# A nanobody against a putative pre-16S rRNA nuclease

A phenylalanine, large and aromatic, sits on a strand of our target, a putative pre-16S rRNA nuclease from the Parcubacteria group, with helices and loops close by. The structures and binding effects I describe were all computed, and none was measured.

The target sequence: MKILAIDYGEKRIGLAVGDSGSKIAFSRGIIQNSAHVYEELKKFCVKESIEKIIVGLPLSLSGEDSEQTKGTRVFAERLHQEIGAPVEFIDERLTSVQAQKLHPEKEHIDDLAAALLLEQYFRS

The starting nanobody: QVQLQESGGGLVQAGGSLRLSCAVSGITVSSSINYWYRQAPGKQRELVAIITGNIPPEYADSAKGRFTISRDNTKNTVYLQMDNLKPEDTAVYYCNALRGASQYWGQGTQVTVSS

Modelled complex:
Amino acid sequence: MKILAIDYGEKRIGLAVGDSGSKIAFSRGIIQNSAHVYEELKKFCVKESIEKIIVGLPLSLSGEDSEQTKGTRVFAERLHQEIGAPVEFIDERLTSVQAQKLHPEKEHIDDLAAALLLEQYFRS
Amino acid sequence: QVQLQESGGGLVQAGGSLRLSCAVSGITVSSSINYWYRQAPGKQRELVAIITGNIPPEYADSAKGRFTISRDNTKNTVYLQMDNLKPEDTAVYYCNALRGASQYWGQGTQVTVSS
């Protein structure tokens, strides 16, 4: 099963792709969160034959939705409507995602964060 | 249809232990991300522990070394073992599960630690 992982942000979206059989995640770059983002992601999902999408969910420490959490939920809902693939959340507070975000020296880490989310999903 | 039901809370003296249980129905714990949160009087709810898959659990600093989250997939139950309890641990403890695009909360269980 081909799986797309997304690290959603207000300005940039990081992408990673993997196969549930091999359980290996590959970074697939960063796209801008523009008015055309859903069209771009739809084309990407067709090109990569994506069957499931996972999205990192940035929960607050209380477990309640922050503004970033709410934005991510709206994005995921619209993404499901536009692409038709199942969309699932994974918690961004997990150690592997947090550990990568402690390495700020790397530019454009959004797609690396997406790859870590996908690796975490495979280990779940 | 999905229900999370906490149990095992109560009154305990400082230095004592409690084991909280979260019985889950309607979803399987093995396919979800499971959490314990707590809310002390007059404070915001805070994360205590996270468990998912076969990776090491994650803990809040206040819980490290004293609390252990675990789960039993055959009983579909999540646990929080709390050792060396302190009065500061007095709170309502909530379990939570994230499965797919949905989150589910239990009703909470009271833990009171007397000095």

Residues are numbered sequentially along each chain, without an antibody numbering scheme. Every mutation was in the binder, and each variant was compared with the current lead. We began with a nanobody that had no dependable modelled position on the target.

## The CDR2 and CDR3 loops

Gly53 to His in CDR2, paired with Leu98 to Ile in CDR3, was worth a look because it impaired predicted binding. The pair added an imidazole ring and moved a hydrophobic branch closer to the backbone. Neither design docked convincingly, so contacts offered no explanation.

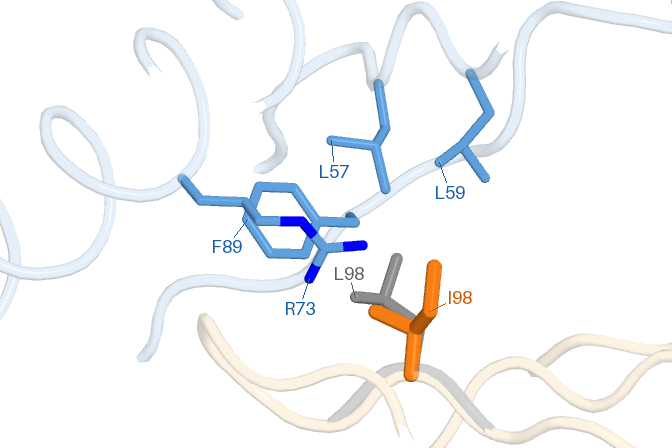
Leu98 to Ile near target Leu57, Leu59, Arg73 and Phe89, with the old binder laid onto the new pose, the old side chain gray, the new one orange and target residues blue. Here and below, any dashes link polar atoms that lie close in one sampled model; the description keeps to bonds found in a majority of the models.

The variant combining Gly53 to His with Leu98 to Lys probably bound less strongly than the start, the computation suggested. Position 98 now carried a positive charge, but placement remained uncertain, and neither mutation could be blamed individually.

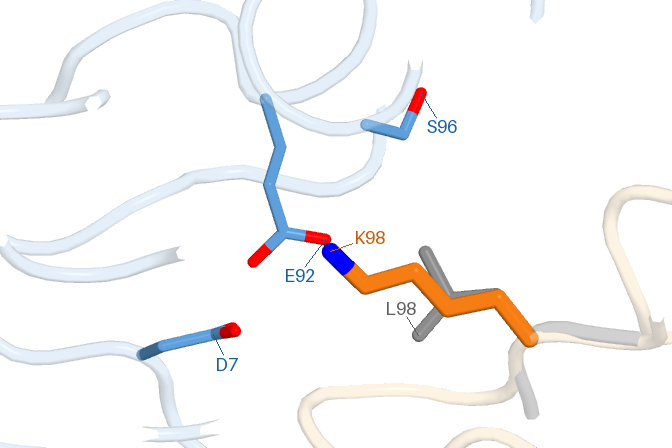
Leu98 to Lys near target Asp7, Glu92 and Ser96, with the old binder laid onto the new pose.

When the binder took on Thr52 to Tyr and Glu58 to Trp, both in CDR2, the result was an improvement in predicted binding. A credible pose emerged. Tyr52 lay against target Ile90, Leu94 and Ser124 and hydrogen-bonded to that serine, while Trp58 only grazed target Val97. Tyrosine seemed suited to hydrophobic surface bordered by a polar group, though the gain belonged to the pair. Both were carried forward in the current lead.

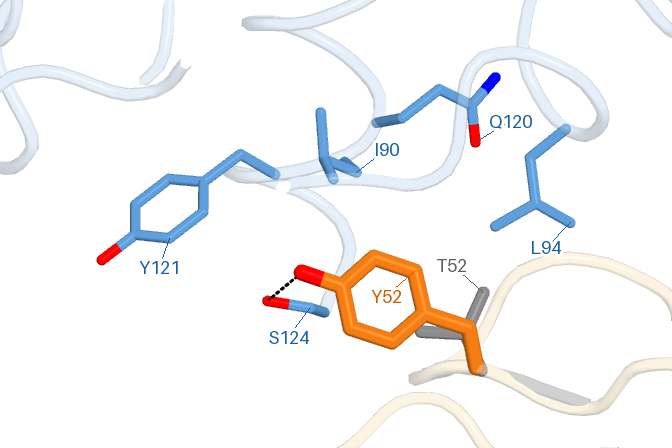
Thr52 to Tyr with target Ile90, Leu94, Gln120, Tyr121 and Ser124.

## Around the target's Phe89 and C-terminal end

Gly53 to Ser deserved a look because it weakened modelled binding. The glycine had just brushed target Ser124, and with serine the pose became unreliable. Perhaps the loop needed a backbone shape that glycine adopts easily, or had little room to spare.

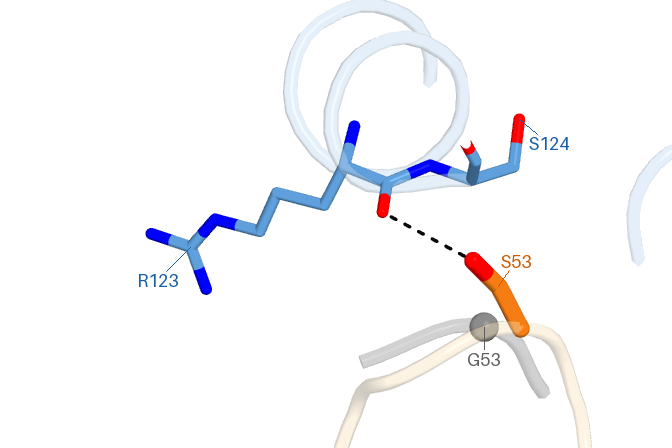
Gly53 to Ser with target Arg123 and Ser124.

The variant with Ile33 to Arg in CDR1 and Tyr52 to Arg was predicted to bind less strongly. Ile33 had rested on target Ile90 and Asp91, sharing the isoleucine with Tyr52. With arginines, no clear pose remained. Despite the nearby aspartate, this largely hydrophobic patch may have been a poor home for so much charge.

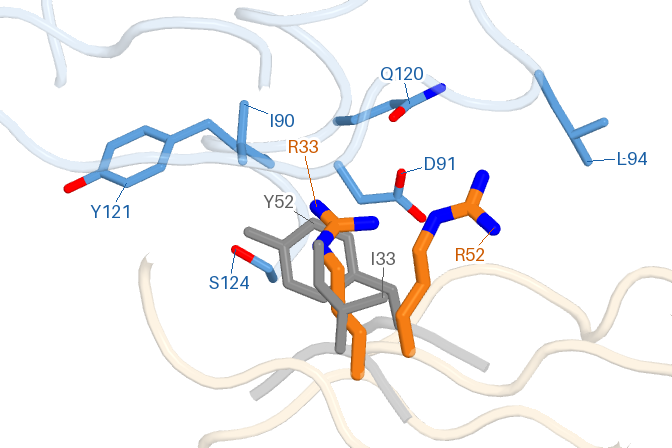
Tyr52 to Arg and Ile33 to Arg with target Ile90, Asp91, Leu94, Gln120, Tyr121 and Ser124.

Giving CDR3 the mutation Gly100 to Tyr brought a computed loss of binding. Gly100 had formed a backbone-to-backbone hydrogen bond with target Phe89, whereas the variant could not be placed with confidence. Such a bond requires the chains to approach closely, which a bulky ring may have hindered.

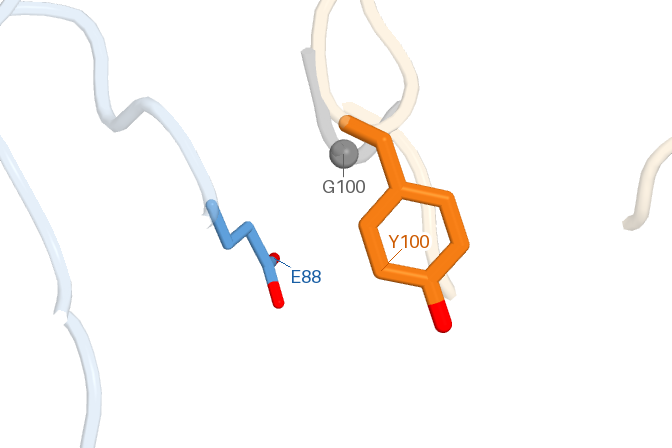
Gly100 to Tyr with target Glu88.

Gly53 to Tyr was worth a look because it impaired predicted binding. The light touch on target Ser124 gave way to an uncertain pose. Since little serine had also fared poorly, I suspected that losing glycine mattered more than the size of its replacement.

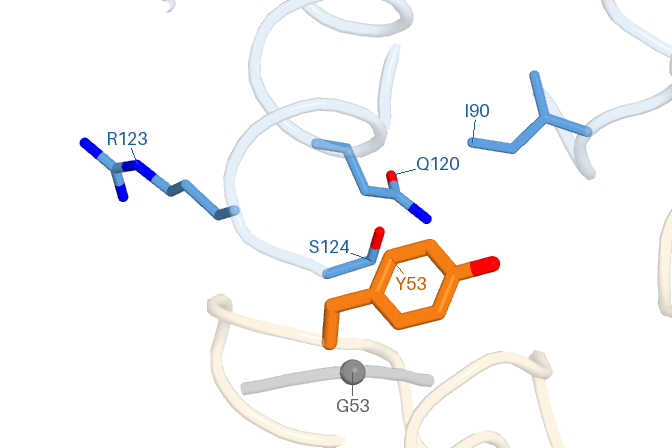
Gly53 to Tyr with target Ile90, Gln120, Arg123 and Ser124.

The Tyr52 to Leu variant probably bound less strongly, according to the model. Leucine remained hydrophobic but lacked the ring and hydroxyl with which tyrosine had met target Ile90, Leu94 and Ser124. The pose lost definition, suggesting that hydrophobicity alone was insufficient.

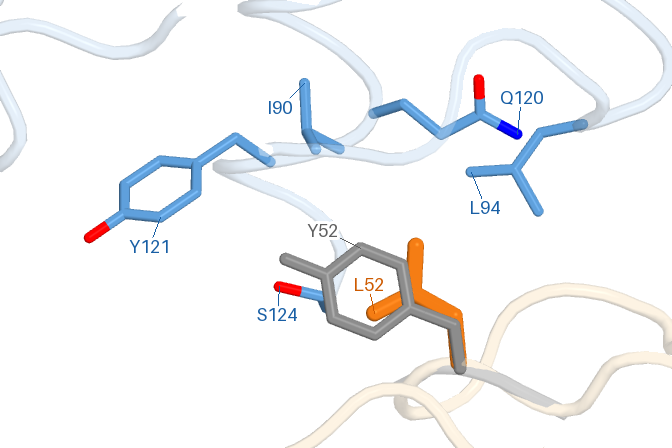
Tyr52 to Leu with target Ile90, Leu94, Gln120, Tyr121 and Ser124.

With Tyr52 to Gly, the result was a fall in predicted binding. No side chain remained to cover target Ile90 and Leu94 or bond to Ser124, and docking became doubtful. Trp58 was still present, so it apparently could not sustain the interface without the tyrosine.

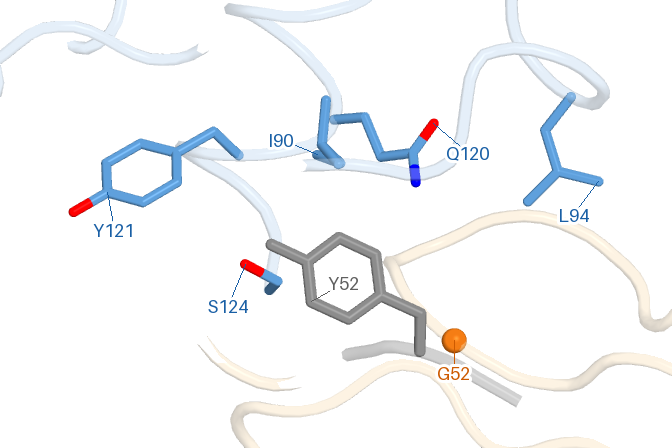
Tyr52 to Gly with target Ile90, Leu94, Gln120, Tyr121 and Ser124.

Asn54 to His, also in CDR2, merited a look because it left computed binding about the same. Asparagine had skimmed target Arg123 and Ser124, while histidine skimmed only Arg123. Elsewhere, a salt bridge between binder Arg45 and target Glu64 disappeared. Position 54 seemed peripheral, and the current lead kept its asparagine.

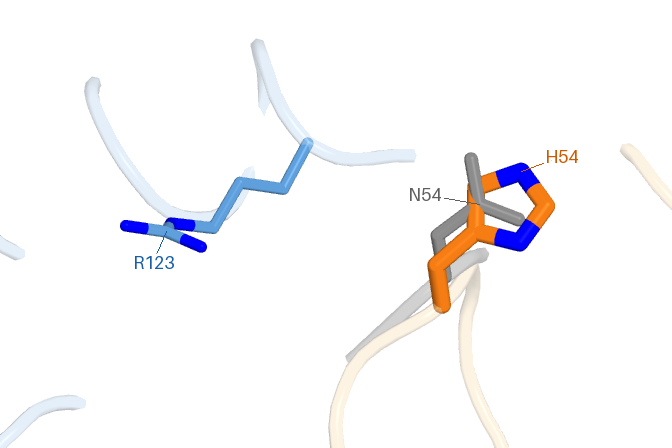
Asn54 to His with target Arg123.

The Gly53 to Glu variant was expected to bind less strongly. Glutamate might in principle have paired with target Arg123, but no trustworthy pose replaced the one in which glycine grazed Ser124. Once more, the loop appeared to prefer glycine.

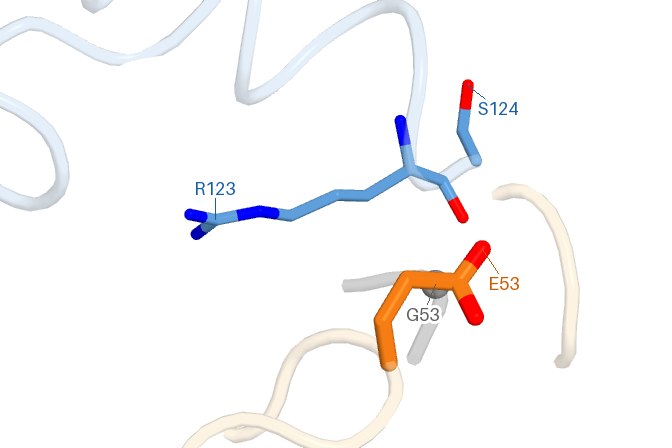
Gly53 to Glu with target Arg123 and Ser124.

## Along CDR3 and the CDR2 edge

When the binder took on Gln103 to Trp in CDR3, the result was a large loss of predicted binding. Glutamine had leaned on target Leu59 and hydrogen-bonded to target Arg73, but the tryptophan variant had no settled position. Glutamine's amide can accept a hydrogen bond from arginine. The indole is poorly suited to that job, and may also have been too bulky.

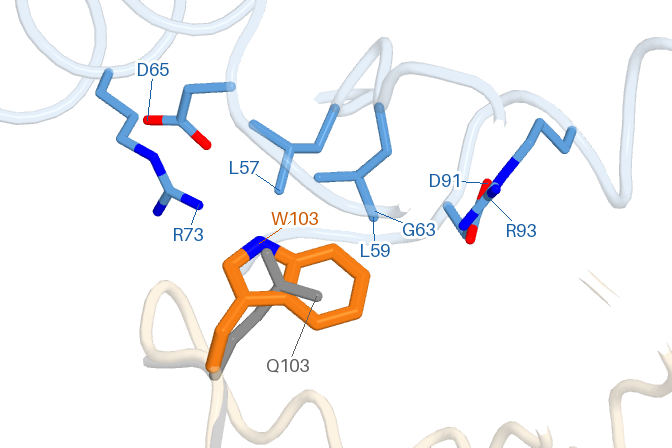
Gln103 to Trp, with the variant laid onto the earlier design's pose, near target Leu57, Leu59, Gly63, Asp65, Arg73, Asp91 and Arg93.

Tyr52 to Phe with Gly53 to Met was worth a look because it reduced modelled binding. Both residues had touched target Ser124, and afterwards the pose was uncertain. Phenylalanine kept the ring but dropped the hydroxyl. That did not prove the hydroxyl necessary, since replacing Gly53 could have explained the loss by itself.

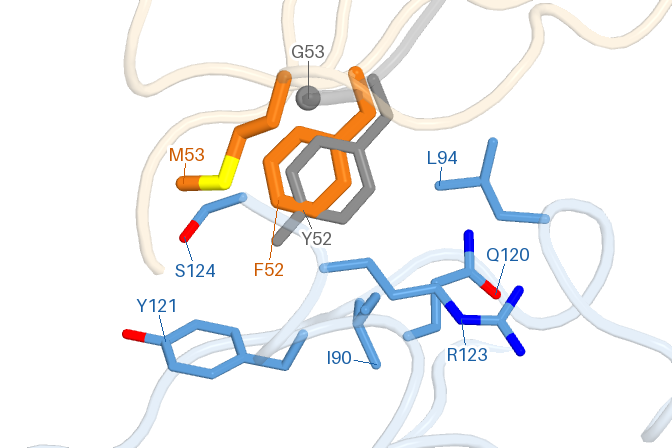
Tyr52 to Phe and Gly53 to Met with target Ile90, Leu94, Gln120, Tyr121, Arg123 and Ser124.

The Ser102 to Gly variant was predicted to bind more strongly. Neither residue at this CDR3 position touched the target consistently, so contacts did not explain the gain. Glycine may have let the loop bend more comfortably. It joined Tyr52 and Trp58 in the current lead.

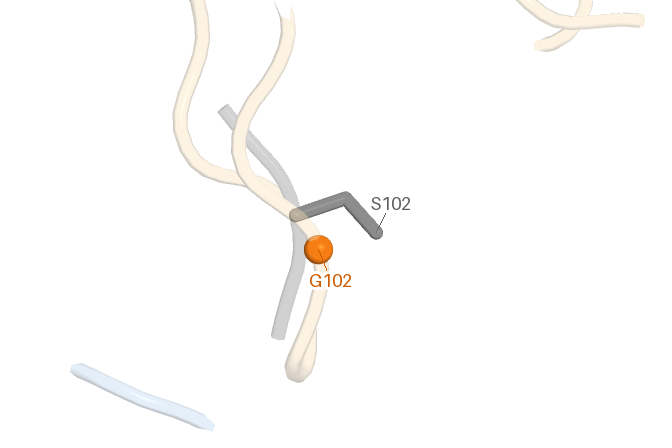
Ser102 to Gly, with no target residue close enough to be drawn.

Introducing Gly53 to Pro produced a large drop in computed binding. The faint contact with target Ser124 gave way to an unreliable pose. Proline restricts the backbone severely, so this fitted the idea that CDR2 needed glycine's freedom.

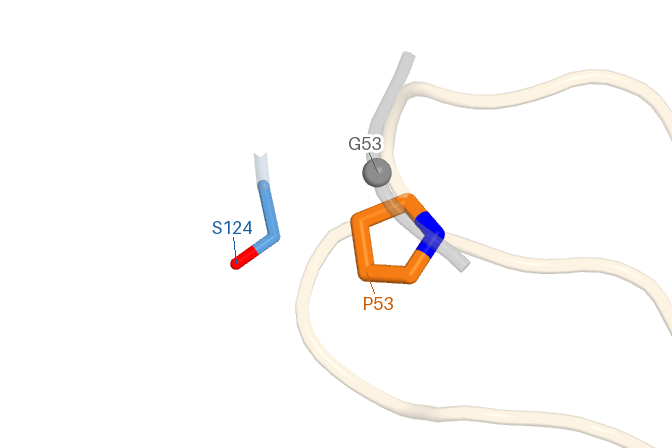
Gly53 to Pro with target Ser124.

Ala101 to Leu in CDR3 was worth a look because it greatly improved predicted binding. Alanine had reached only target Phe89. Leucine kept that contact and extended to target Val87 and Glu88 on the strand, and Ala76 and Glu77 on a helix. It plausibly filled hydrophobic space between them, including surface offered by the glutamates' carbon stems. Elsewhere, binder Ile55 gained packing against target Arg123. The leucine was kept.

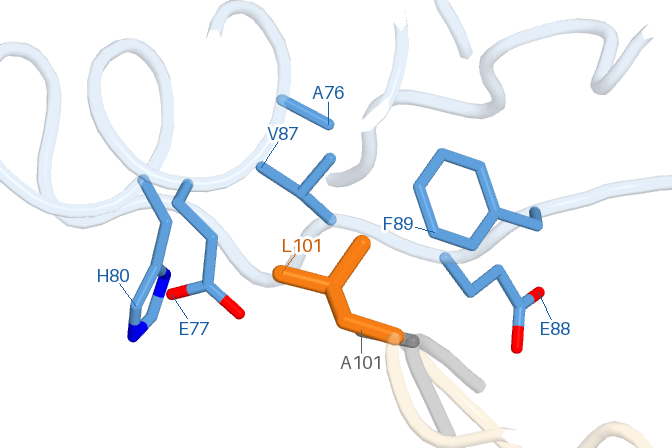
Ala101 to Leu with target Ala76, Glu77, His80, Val87, Glu88 and Phe89.

## The whole interface

The best design overall carried Thr52 to Tyr, Glu58 to Trp, Ala101 to Leu and Ser102 to Gly. It was predicted to bind far better than the start, although its modelled interface earned only moderate confidence.

The final sequence: QVQLQESGGGLVQAGGSLRLSCAVSGITVSSSINYWYRQAPGKQRELVAIIYGNIPPWYADSAKGRFTISRDNTKNTVYLQMDNLKPEDTAVYYCNALRGLGQYWGQGTQVTVSS

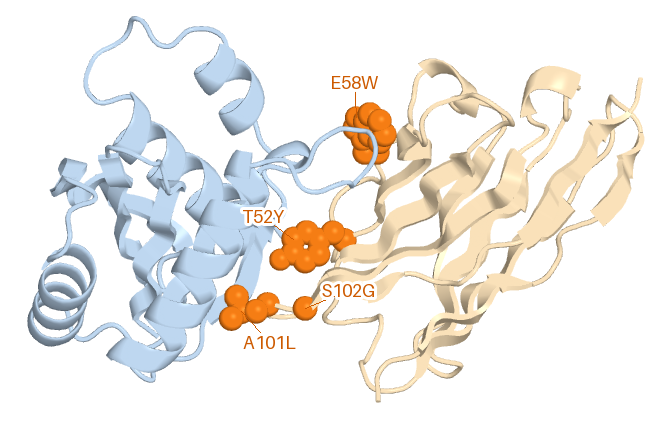
The whole final complex, with the target pale blue, the binder pale orange and side chains that differ from the start as orange spheres.

So what did this target want? Around its Phe89, the predictions favored a snug CDR3: Gly100 for the backbone hydrogen bond, a larger hydrophobic side chain in Leu101, and glycine at 102. Binder Leu98 covered target Leu57 and Phe89, while Gln103 supplied a polar partner for target Arg73. At target Ile90, Leu94 and Ser124, they favored Tyr52, offering a ring and a hydrogen bond, followed by Gly53.

Binder Ile33 and Ile50 also covered target Leu94, and Tyr35 hydrogen-bonded to target Asp91. Framework residues Tyr37, Gln44, Arg45, Leu47 and Trp105 met the target loop from Leu61 to Gly63, with Tyr37 also bonding to target Arg93. None of these was tested alone.

The predictions argued against every replacement tried for Tyr52 or Gly53, against paired arginines at 33 and 52, and against bulky aromatics at 100 or 103.